# Design review of a minibinder against a Roseobacteraceae minor capsid protein

A phenylalanine on a strand, set among aliphatic side chains, was the landmark of this site on the minor capsid protein from Roseobacteraceae. The site also took in a helix bearing hydrophobic residues and arginines, and a stretch rich in threonines and acidic residues. All structures and outcomes described here were predicted by a model, and none was measured in an experiment.

Target sequence: MGMTETATRLIERFGQDAILRKQPAPRTDPDDPPAGPAVDYPVTVAVTDYTVEERANALISDSALRVFITEGVVPSTADKLVIGGVAYLINRVGTLGPDGVVICYELRVQI

Starting binder, 65 residues: SNYKGLSIEEAAKVAMKAFKKGDKEIDLEIINEYFLMNIVAVAVKQGDPDAPAFADWAEEVLDEQ

Predicted starting complex, target first:
Amino acid sequence: MGMTETATRLIERFGQDAILRKQPAPRTDPDDPPAGPAVDYPVTVAVTDYTVEERANALISDSALRVFITEGVVPSTADKLVIGGVAYLINRVGTLGPDGVVICYELRVQI
Amino acid sequence: SNYKGLSIEEAAKVAMKAFKKGDKEIDLEIINEYFLMNIVAVAVKQGDPDAPAFADWAEEVLDEQ
Repeated sequence: MGMTETATRLIERFGQDAILRKQPAPRTDPDDPPAGPAVDYPVTVAVTDYTVEERANALISDSALRVFITEGVVPSTADKLVIGGVAYLINRVGTLGPDGVVICYELRVQI
Repeated sequence: SNYKGLSIEEAAKVAMKAFKKGDKEIDLEIINEYFLMNIVAVAVKQGDPDAPAFADWAEEVLDEQ
């Protein structure tokens, strides 16, 4: 049983359905057409927390949450994460995976 | 609990050490969805080859509760 399969199973068992609302990259060239509309992807997330020490050391807001999301659609800080109808900003994306193999993503999200 | 007051990284090290020794009572104190996800993530970051087995064991314990 590989680590990706294990992480996916745990996130699916203990997590909940959510929507990864992907925002197309903003244009950097004013001659490019405007960015297209956001695209919603059904995903599974496990919502956890940060310790008091983690919040103090990295200056993490009291309202921020640590969220694990299964590998697949790649999240970015331009995207939103919709959980229970509430849209969260994605402040940080961590990729968990040694040697370039993605096991899951760790997100810091916040209203 | 042996895990109160610890950072997630410290808790992961204690849990994986106890799991490798077969200490079921210490492992039971860490099994809830928040600790399990964070402990697995730390074990994965550290490259611990026993992270999948730990997750399987923890899941079985939760199924028995």

Each trial mutated the binder, working from the best design so far, and was judged against that design.

Trial 1. Glu33→Asn, in helix 2, left the binder about as likely to bind, by the model. The mutation exchanged a negative charge for a shorter, neutral amide. Neither version could be placed on the target with confidence, so there were no contacts to compare, and the starting design was retained.

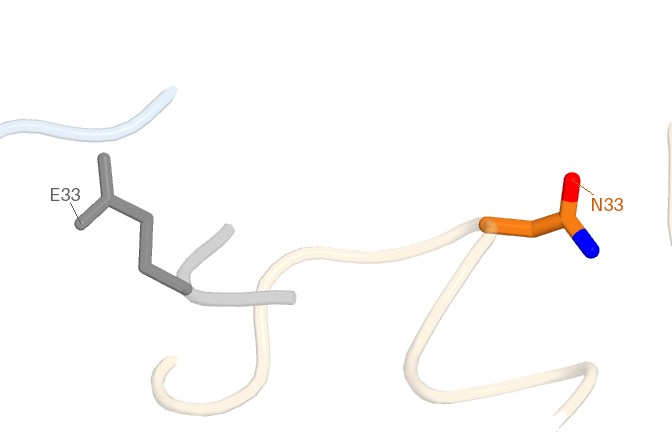
Glu33→Asn, with the old binder laid onto the new pose, the old side chain gray and the new one orange; target residues, blue in close-ups, are too distant to appear. Only one of the repeated predictions is pictured each time, with dashes for its possible hydrogen bonds; the text counts only contacts that most of the models share.

Trial 2. Phe35→Tyr + Lys45→Arg + Pro52→Asp made the modelled interaction far stronger, and all three were carried forward. The binder now had a defined position. Arg45, in helix 3, lay against target Leu96 and formed a salt bridge with target Glu106. Asp52, in helix 4, rested on target Met3 and hydrogen-bonded to target Thr6, while Tyr35, in a loop, found no consistent partner. The polar pairings may have helped orient the binder, although no mutation was tested alone.

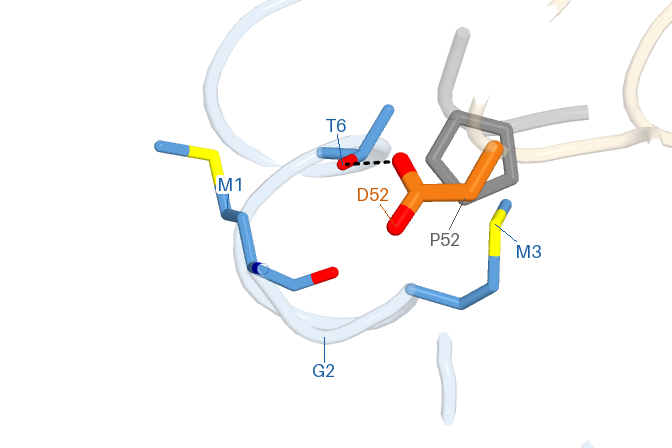
Pro52→Asp with target Met1, Gly2, Met3 and Thr6.

Trial 3. With Asn32→Glu + Glu33→Tyr + Arg45→Lys, binding became far less likely by the model, and the set was dropped. In helix 2, Glu33 had leaned on target Phe14 and Asn32 had grazed it, but neither replacement held a contact. Lys45 kept the packing on target Leu96 and the salt bridge to target Glu106. The visible loss therefore lay in helix 2, though a cost from the lysine could not be excluded.

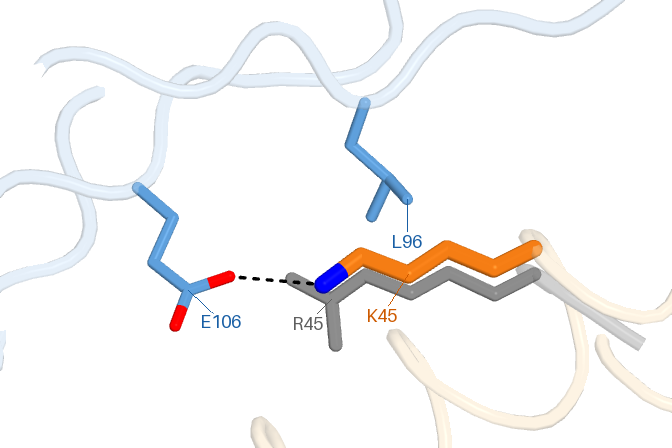
Arg45→Lys with target Leu96 and Glu106.

Trial 4. Asp56→Tyr, in helix 4, strengthened the modelled interaction and was kept. The aspartate had formed a salt bridge with target Arg9, whereas the tyrosine both hydrogen-bonded to that residue and packed against it. Arginine offers a broad surface as well as a charge, which may explain why a ring suited it. Elsewhere, binder Met37 reached target Ile11 and the backbone of binder Tyr34 hydrogen-bonded to target Thr48, while helix 3 gave up some packing on the target's strands.

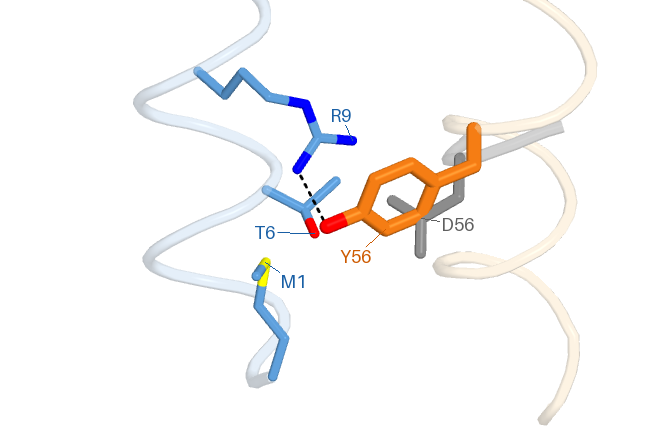
Asp56→Tyr with target Met1, Thr6 and Arg9.

Trial 5. Tyr56→Trp made no appreciable difference to the modelled interaction, so tyrosine stayed. Tryptophan still lay against target Arg9 but made no hydrogen bond to it. This suggested that covering the arginine with an aromatic ring mattered more than the bond did.

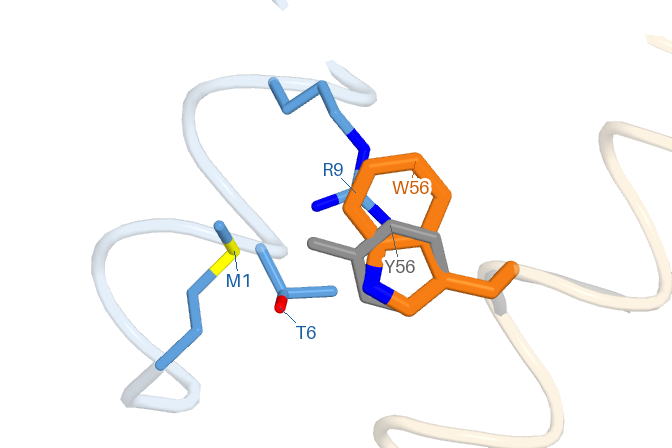
Tyr56→Trp with target Met1, Thr6 and Arg9.

Trial 6. Asn2→Gln + Ile8→Ser + Tyr34→Leu weakened the modelled interaction and was set aside. Loop residue 2 touched target Thr51 in either form. In helix 1, Ser8 made hydrogen bonds to target Glu54 and Arg66, which isoleucine had only brushed. In helix 2, Leu34 stayed against target Thr48 but lost the backbone hydrogen bond to it and the contact with target Asp49. The serine's new bonds may have been too little to offset a looser fit along this target loop.

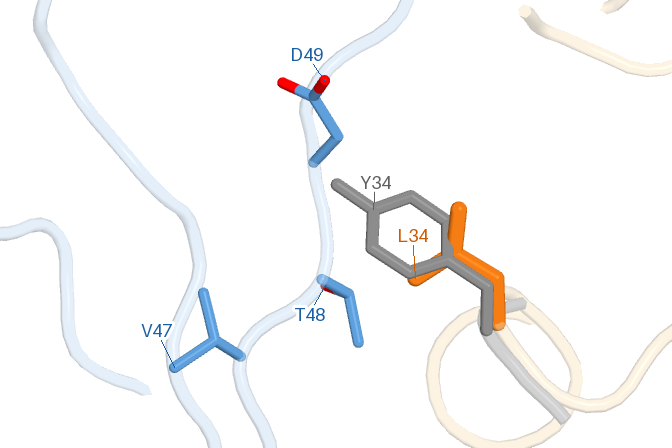
Tyr34→Leu with target Val47, Thr48 and Asp49.

Trial 7. After Ser7→Asn + Met37→Trp + Asn38→Ile, the model found binding far less likely and could no longer place the binder reliably. Loop residue Ser7 had only skimmed target Glu53, but the helix 3 residues had been closely engaged. Met37 had nestled among target Ala7, Leu10, Ile11 and Phe68, and Asn38 had hydrogen-bonded to target Thr48 and touched target Arg66. A bulky ring at 37 or the loss of the amide at 38 could each have spoiled the fit. None was kept.

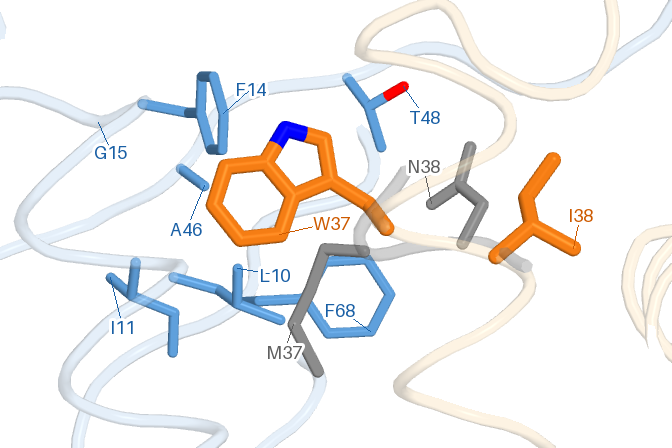
Met37→Trp + Asn38→Ile with target residues including Leu10, Ile11, Phe14, Thr48 and Phe68.

Trial 8. Glu60→Ser, in helix 4, left the modelled interaction far weaker and was rejected. Neither side chain had a lasting contact with the target. Elsewhere, binder Glu59 lost its salt bridge to target Arg13 and binder Tyr34 its backbone hydrogen bond to target Thr48, while some packing shifted. These indirect changes did not clearly explain so large a drop.

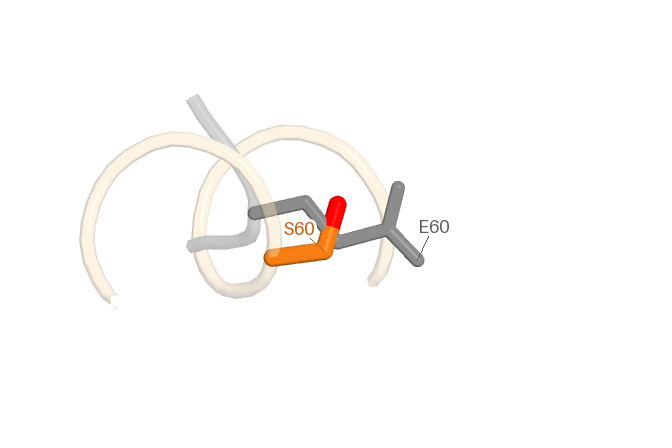
Glu60→Ser, with no target residue near enough to be drawn.

Trial 9. Met37→Phe + Val40→Leu + Arg45→His, all in helix 3, made the design far less likely to bind by the model, and it was discarded. No dependable pose remained. The old residues had covered much of the hydrophobic surface, including target Leu10, Phe68 and Leu96. Phenylalanine cannot flex as methionine does, and histidine, short and mostly neutral, would be a poor substitute in the salt bridge to target Glu106. Either was a plausible cause, but the three effects could not be separated.

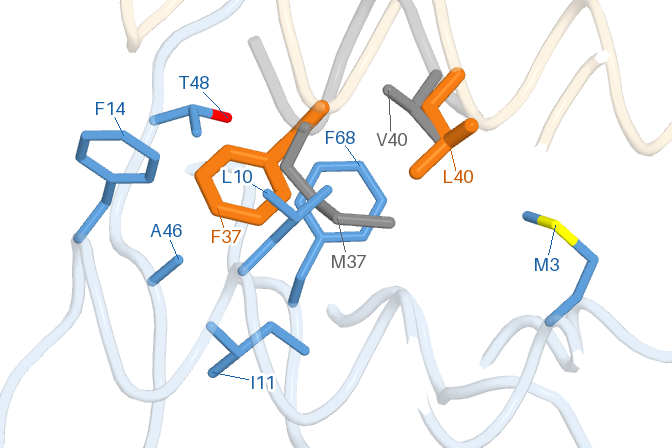
Met37→Phe + Val40→Leu with target residues including Met3, Leu10, Ile11, Phe14 and Phe68.

Trial 10. Glu33→Met sharply weakened the modelled interaction, and glutamate was retained. Both side chains rested on target Phe14, so the direct contact did not account for the result. The neighbouring binder residue, Tyr34, lost both its packing and its backbone hydrogen bond at target Thr48, which hinted at a shift in how helix 2 sat.

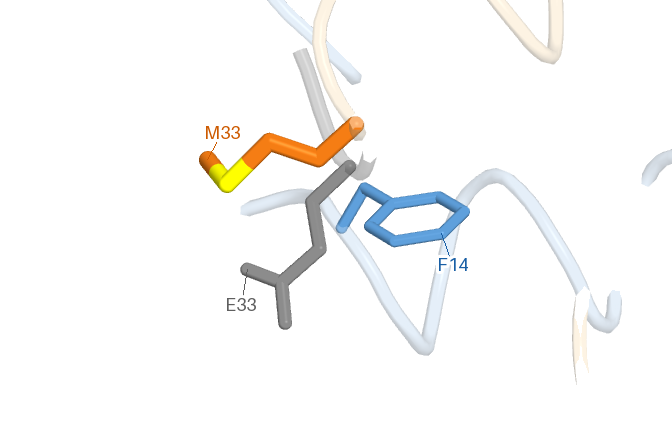
Glu33→Met with target Phe14.

Trial 11. Asp27→Leu + Val40→Tyr + Glu60→Ser produced a far stronger modelled interaction and became the best design so far. Valine had reached only target Leu10, whereas Tyr40 spread across Thr6, Ala7 and Leu10 of the target helix. Leu27, in helix 2, and Ser60 had no regular target partner. Binder Ile8 and Tyr34 gained packing on target Thr51, and binder Glu33 left target Phe14. The wider coverage by Tyr40 was the most visible explanation, though it was not isolated. Ser60, damaging alone in trial 8, was carried forward with the other two, a reminder that a successful set does not vouch for each member.

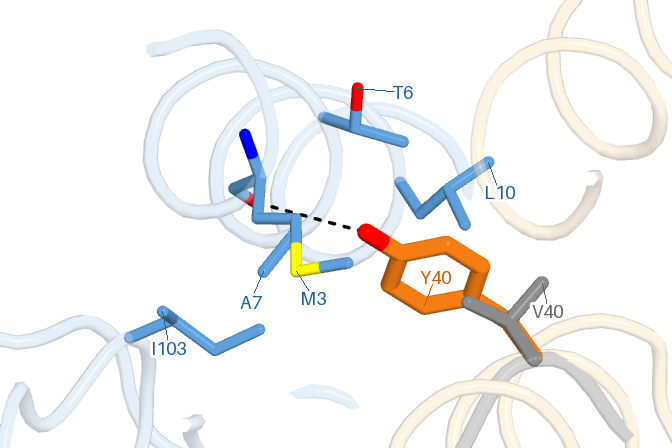
Val40→Tyr with target Met3, Thr6, Ala7, Leu10 and Ile103.

Trial 12. Ser7→Arg + Val44→Met + Glu59→Trp lowered the predicted likelihood of binding and was not adopted. Arg7 gained a salt bridge with target Glu53. Met44, in helix 3, kept target Leu96 but exchanged target Ile103 for Met3. Trp59, in helix 4, still covered target Arg9, Leu10 and Arg13 and added a backbone hydrogen bond to the last, but gave up the salt bridge to Arg9. Losing that charge pair, or valine's compact fit, may have outweighed the gains.

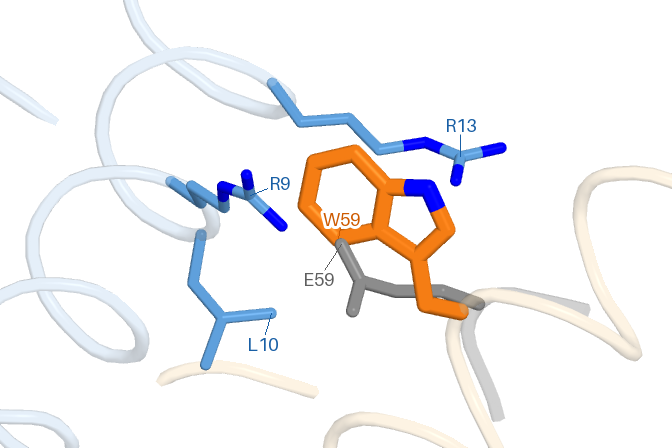
Glu59→Trp with target Arg9, Leu10 and Arg13.

Trial 13. With Met37→Tyr the modelled interaction got weaker, and methionine stayed. Tyrosine kept the contacts with target Leu10, Ile11 and Phe68 and added target Ala7 and Cys104, while binder Leu62 slipped off target Arg13. Touching more residues did not mean a better fit. Along with trials 7 and 9, this single mutation suggested that the hydrophobic patch preferred a flexible chain to a rigid aromatic ring.

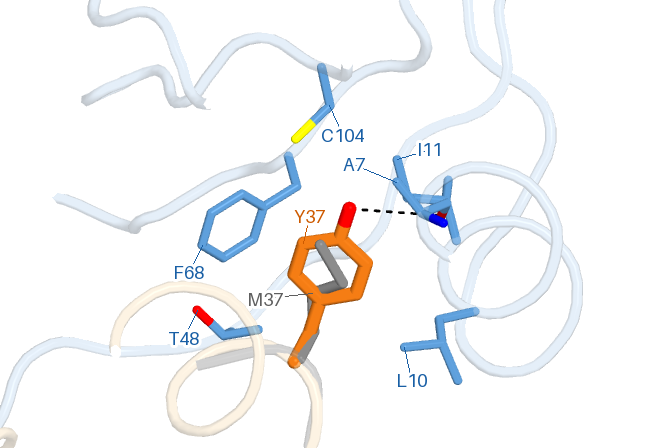
Met37→Tyr with target Ala7, Leu10, Ile11, Thr48, Phe68 and Cys104.

Trial 14. Ile8→Lys + Tyr35→Gln + Asp52→Phe made binding less likely by the model and went no further. Lys8 formed a salt bridge with target Glu54, but left target Thr51 and brought its positive charge close to target Arg66. Gln35 stayed on target Thr48 and traded packing on target Asp49 for a hydrogen bond to its backbone. Phe52 touched only target Gly2, abandoning aspartate's packing and hydrogen bonds at target Met3 and Thr6. Charge repulsion and poorer seating at 52 were both possible costs.

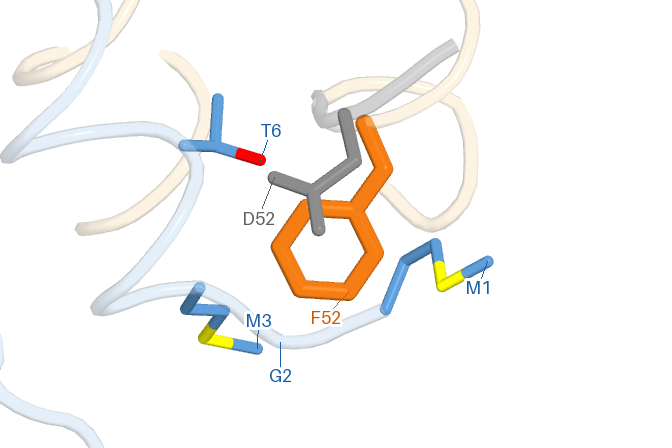
Asp52→Phe with target Met1, Gly2, Met3 and Thr6.

Trial 15. Tyr34→Asn + Ala41→Tyr + Asp63→Glu gave a weaker modelled interaction and was dropped. Asn34 exchanged packing on target Thr51 for a backbone hydrogen bond to target Thr48, and Glu63, in helix 4, preserved the salt bridge to target Arg13. In helix 3, Tyr41 kept alanine's partners, target Phe68 and Leu96, and hydrogen-bonded to target Glu106. Binder Ile8 and Tyr35 both lost contacts with the target loop, perhaps because the large ring displaced the binder or because Tyr34 had supported that edge.

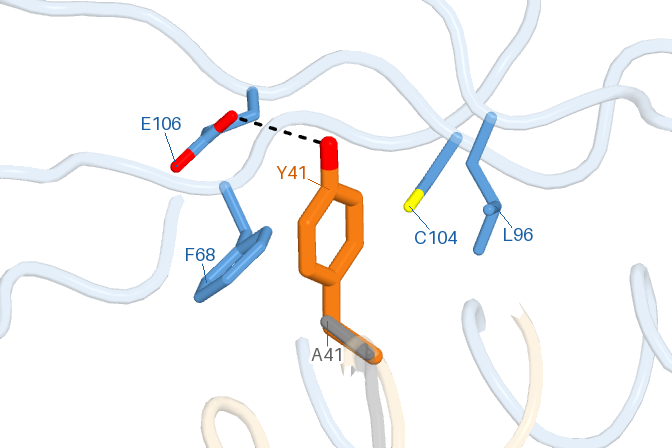
Ala41→Tyr with target Phe68, Leu96, Cys104 and Glu106.

Trial 16. Ile8→Tyr left the modelled interaction essentially unchanged, and isoleucine remained. The ring kept contact with target Thr51 but not target Glu54, and binder Tyr34 lost its own contact with that threonine. This helix 1 position appeared to accept a larger side chain without benefiting from it.

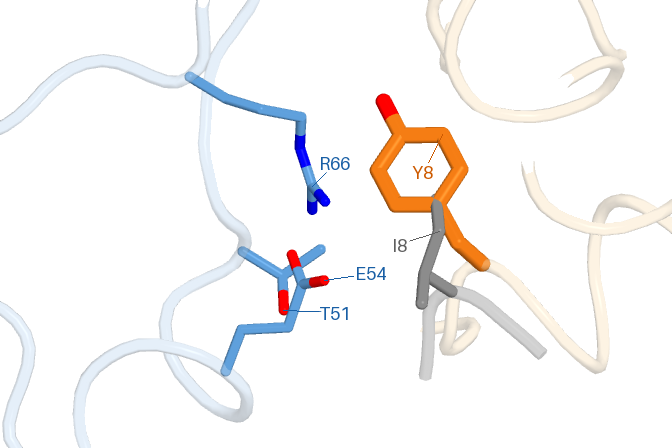
Ile8→Tyr with target Thr51, Glu54 and Arg66.

Trial 17. For Ser7→Thr + Ile8→Val + Leu62→Glu, the model judged binding less likely, so the best design so far stood. Thr7 grazed target Glu53 as serine had, and the shorter Val8 no longer reached target Thr51. In helix 4, Glu62 stayed against target Phe14 but replaced leucine's packing on target Arg13 with a salt bridge. The new charge pair may not have repaid the lost nonpolar contact at 8 and 62.

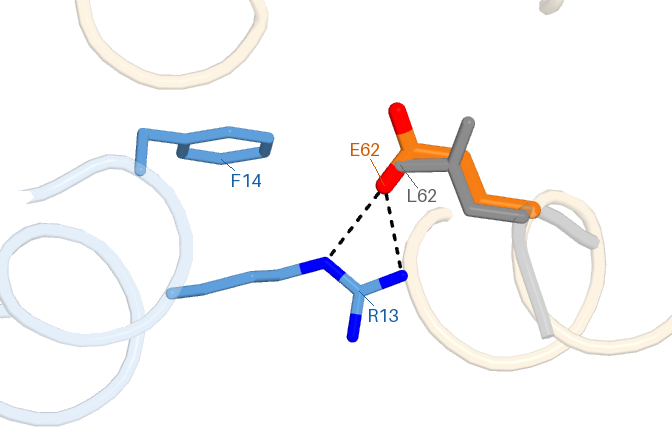
Leu62→Glu with target Arg13 and Phe14.

Trial 18. Tyr35→Asn + Tyr40→Phe + Asp52→Pro left the predicted likelihood of binding about level and was not taken up. Asn35 held on to target Thr48 but not target Asp49. Phe40 covered the same stretch of target helix as tyrosine and also reached target Ile103, suggesting that the hydroxyl was dispensable. Pro52 stayed against target Met3 without aspartate's hydrogen bonds. Either those bonds contributed little here or gains elsewhere balanced their loss.

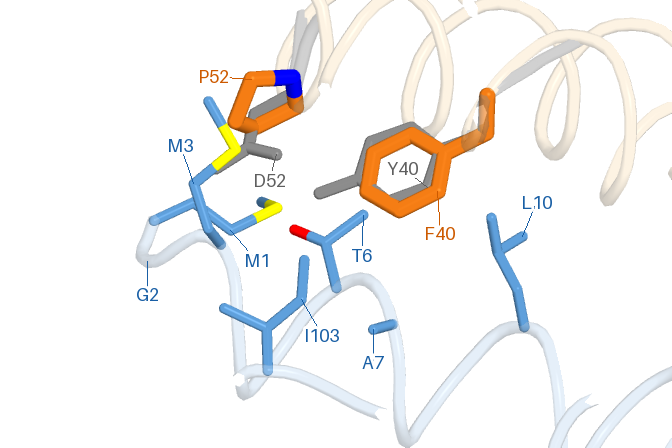
Tyr40→Phe + Asp52→Pro with target residues including Met3, Thr6, Ala7, Leu10 and Ile103.

The best design overall came from trial 11 and was far more likely to bind than the start, by the model, with a confidently predicted interface. It carried Asp27→Leu + Phe35→Tyr + Val40→Tyr + Lys45→Arg + Pro52→Asp + Asp56→Tyr + Glu60→Ser.

Final binder: SNYKGLSIEEAAKVAMKAFKKGDKEILLEIINEYYLMNIYAVAVRQGDPDADAFAYWAESVLDEQ

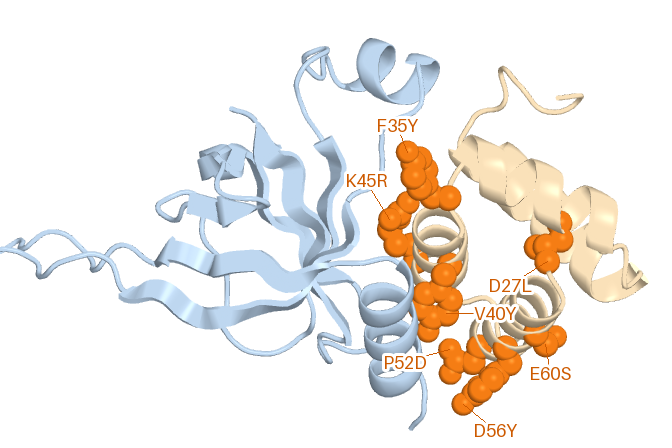
The whole final complex, with the target pale blue, the binder pale orange and side chains that differ from the start shown as orange spheres.

The predictions favored an interface centred on binder helix 3. They preferred a flexible methionine at 37 against target Leu10, Ile11 and Phe68, and an aromatic ring at 40 over target Thr6, Ala7 and Leu10. The best design also had compact nonpolar residues at 41 and 44 on the target's strands, an amide at 38 hydrogen-bonding to target Thr48, Asp49 and Arg66, and a long cation at 45 for target Glu106. Apart from 37, these positions were varied only in combinations.

On helix 4, the predictions favored an aromatic residue at 56 against target Arg9, alongside acids at 59 and 63 for target Arg9 and Arg13, a leucine at 62 by target Phe14, and a small residue at 52 touching target Met3. At the other edge, sizeable uncharged side chains at binder positions 8 and 34 covered target Thr51.

The predictions disfavored aromatic rings at 37 and, less certainly, bulky rings at 41 and 52 or large hydrophobic replacements for binder Glu33. New salt bridges and hydrogen bonds were no assurance of a stronger modelled interaction, particularly when existing packing was lost in the same trial.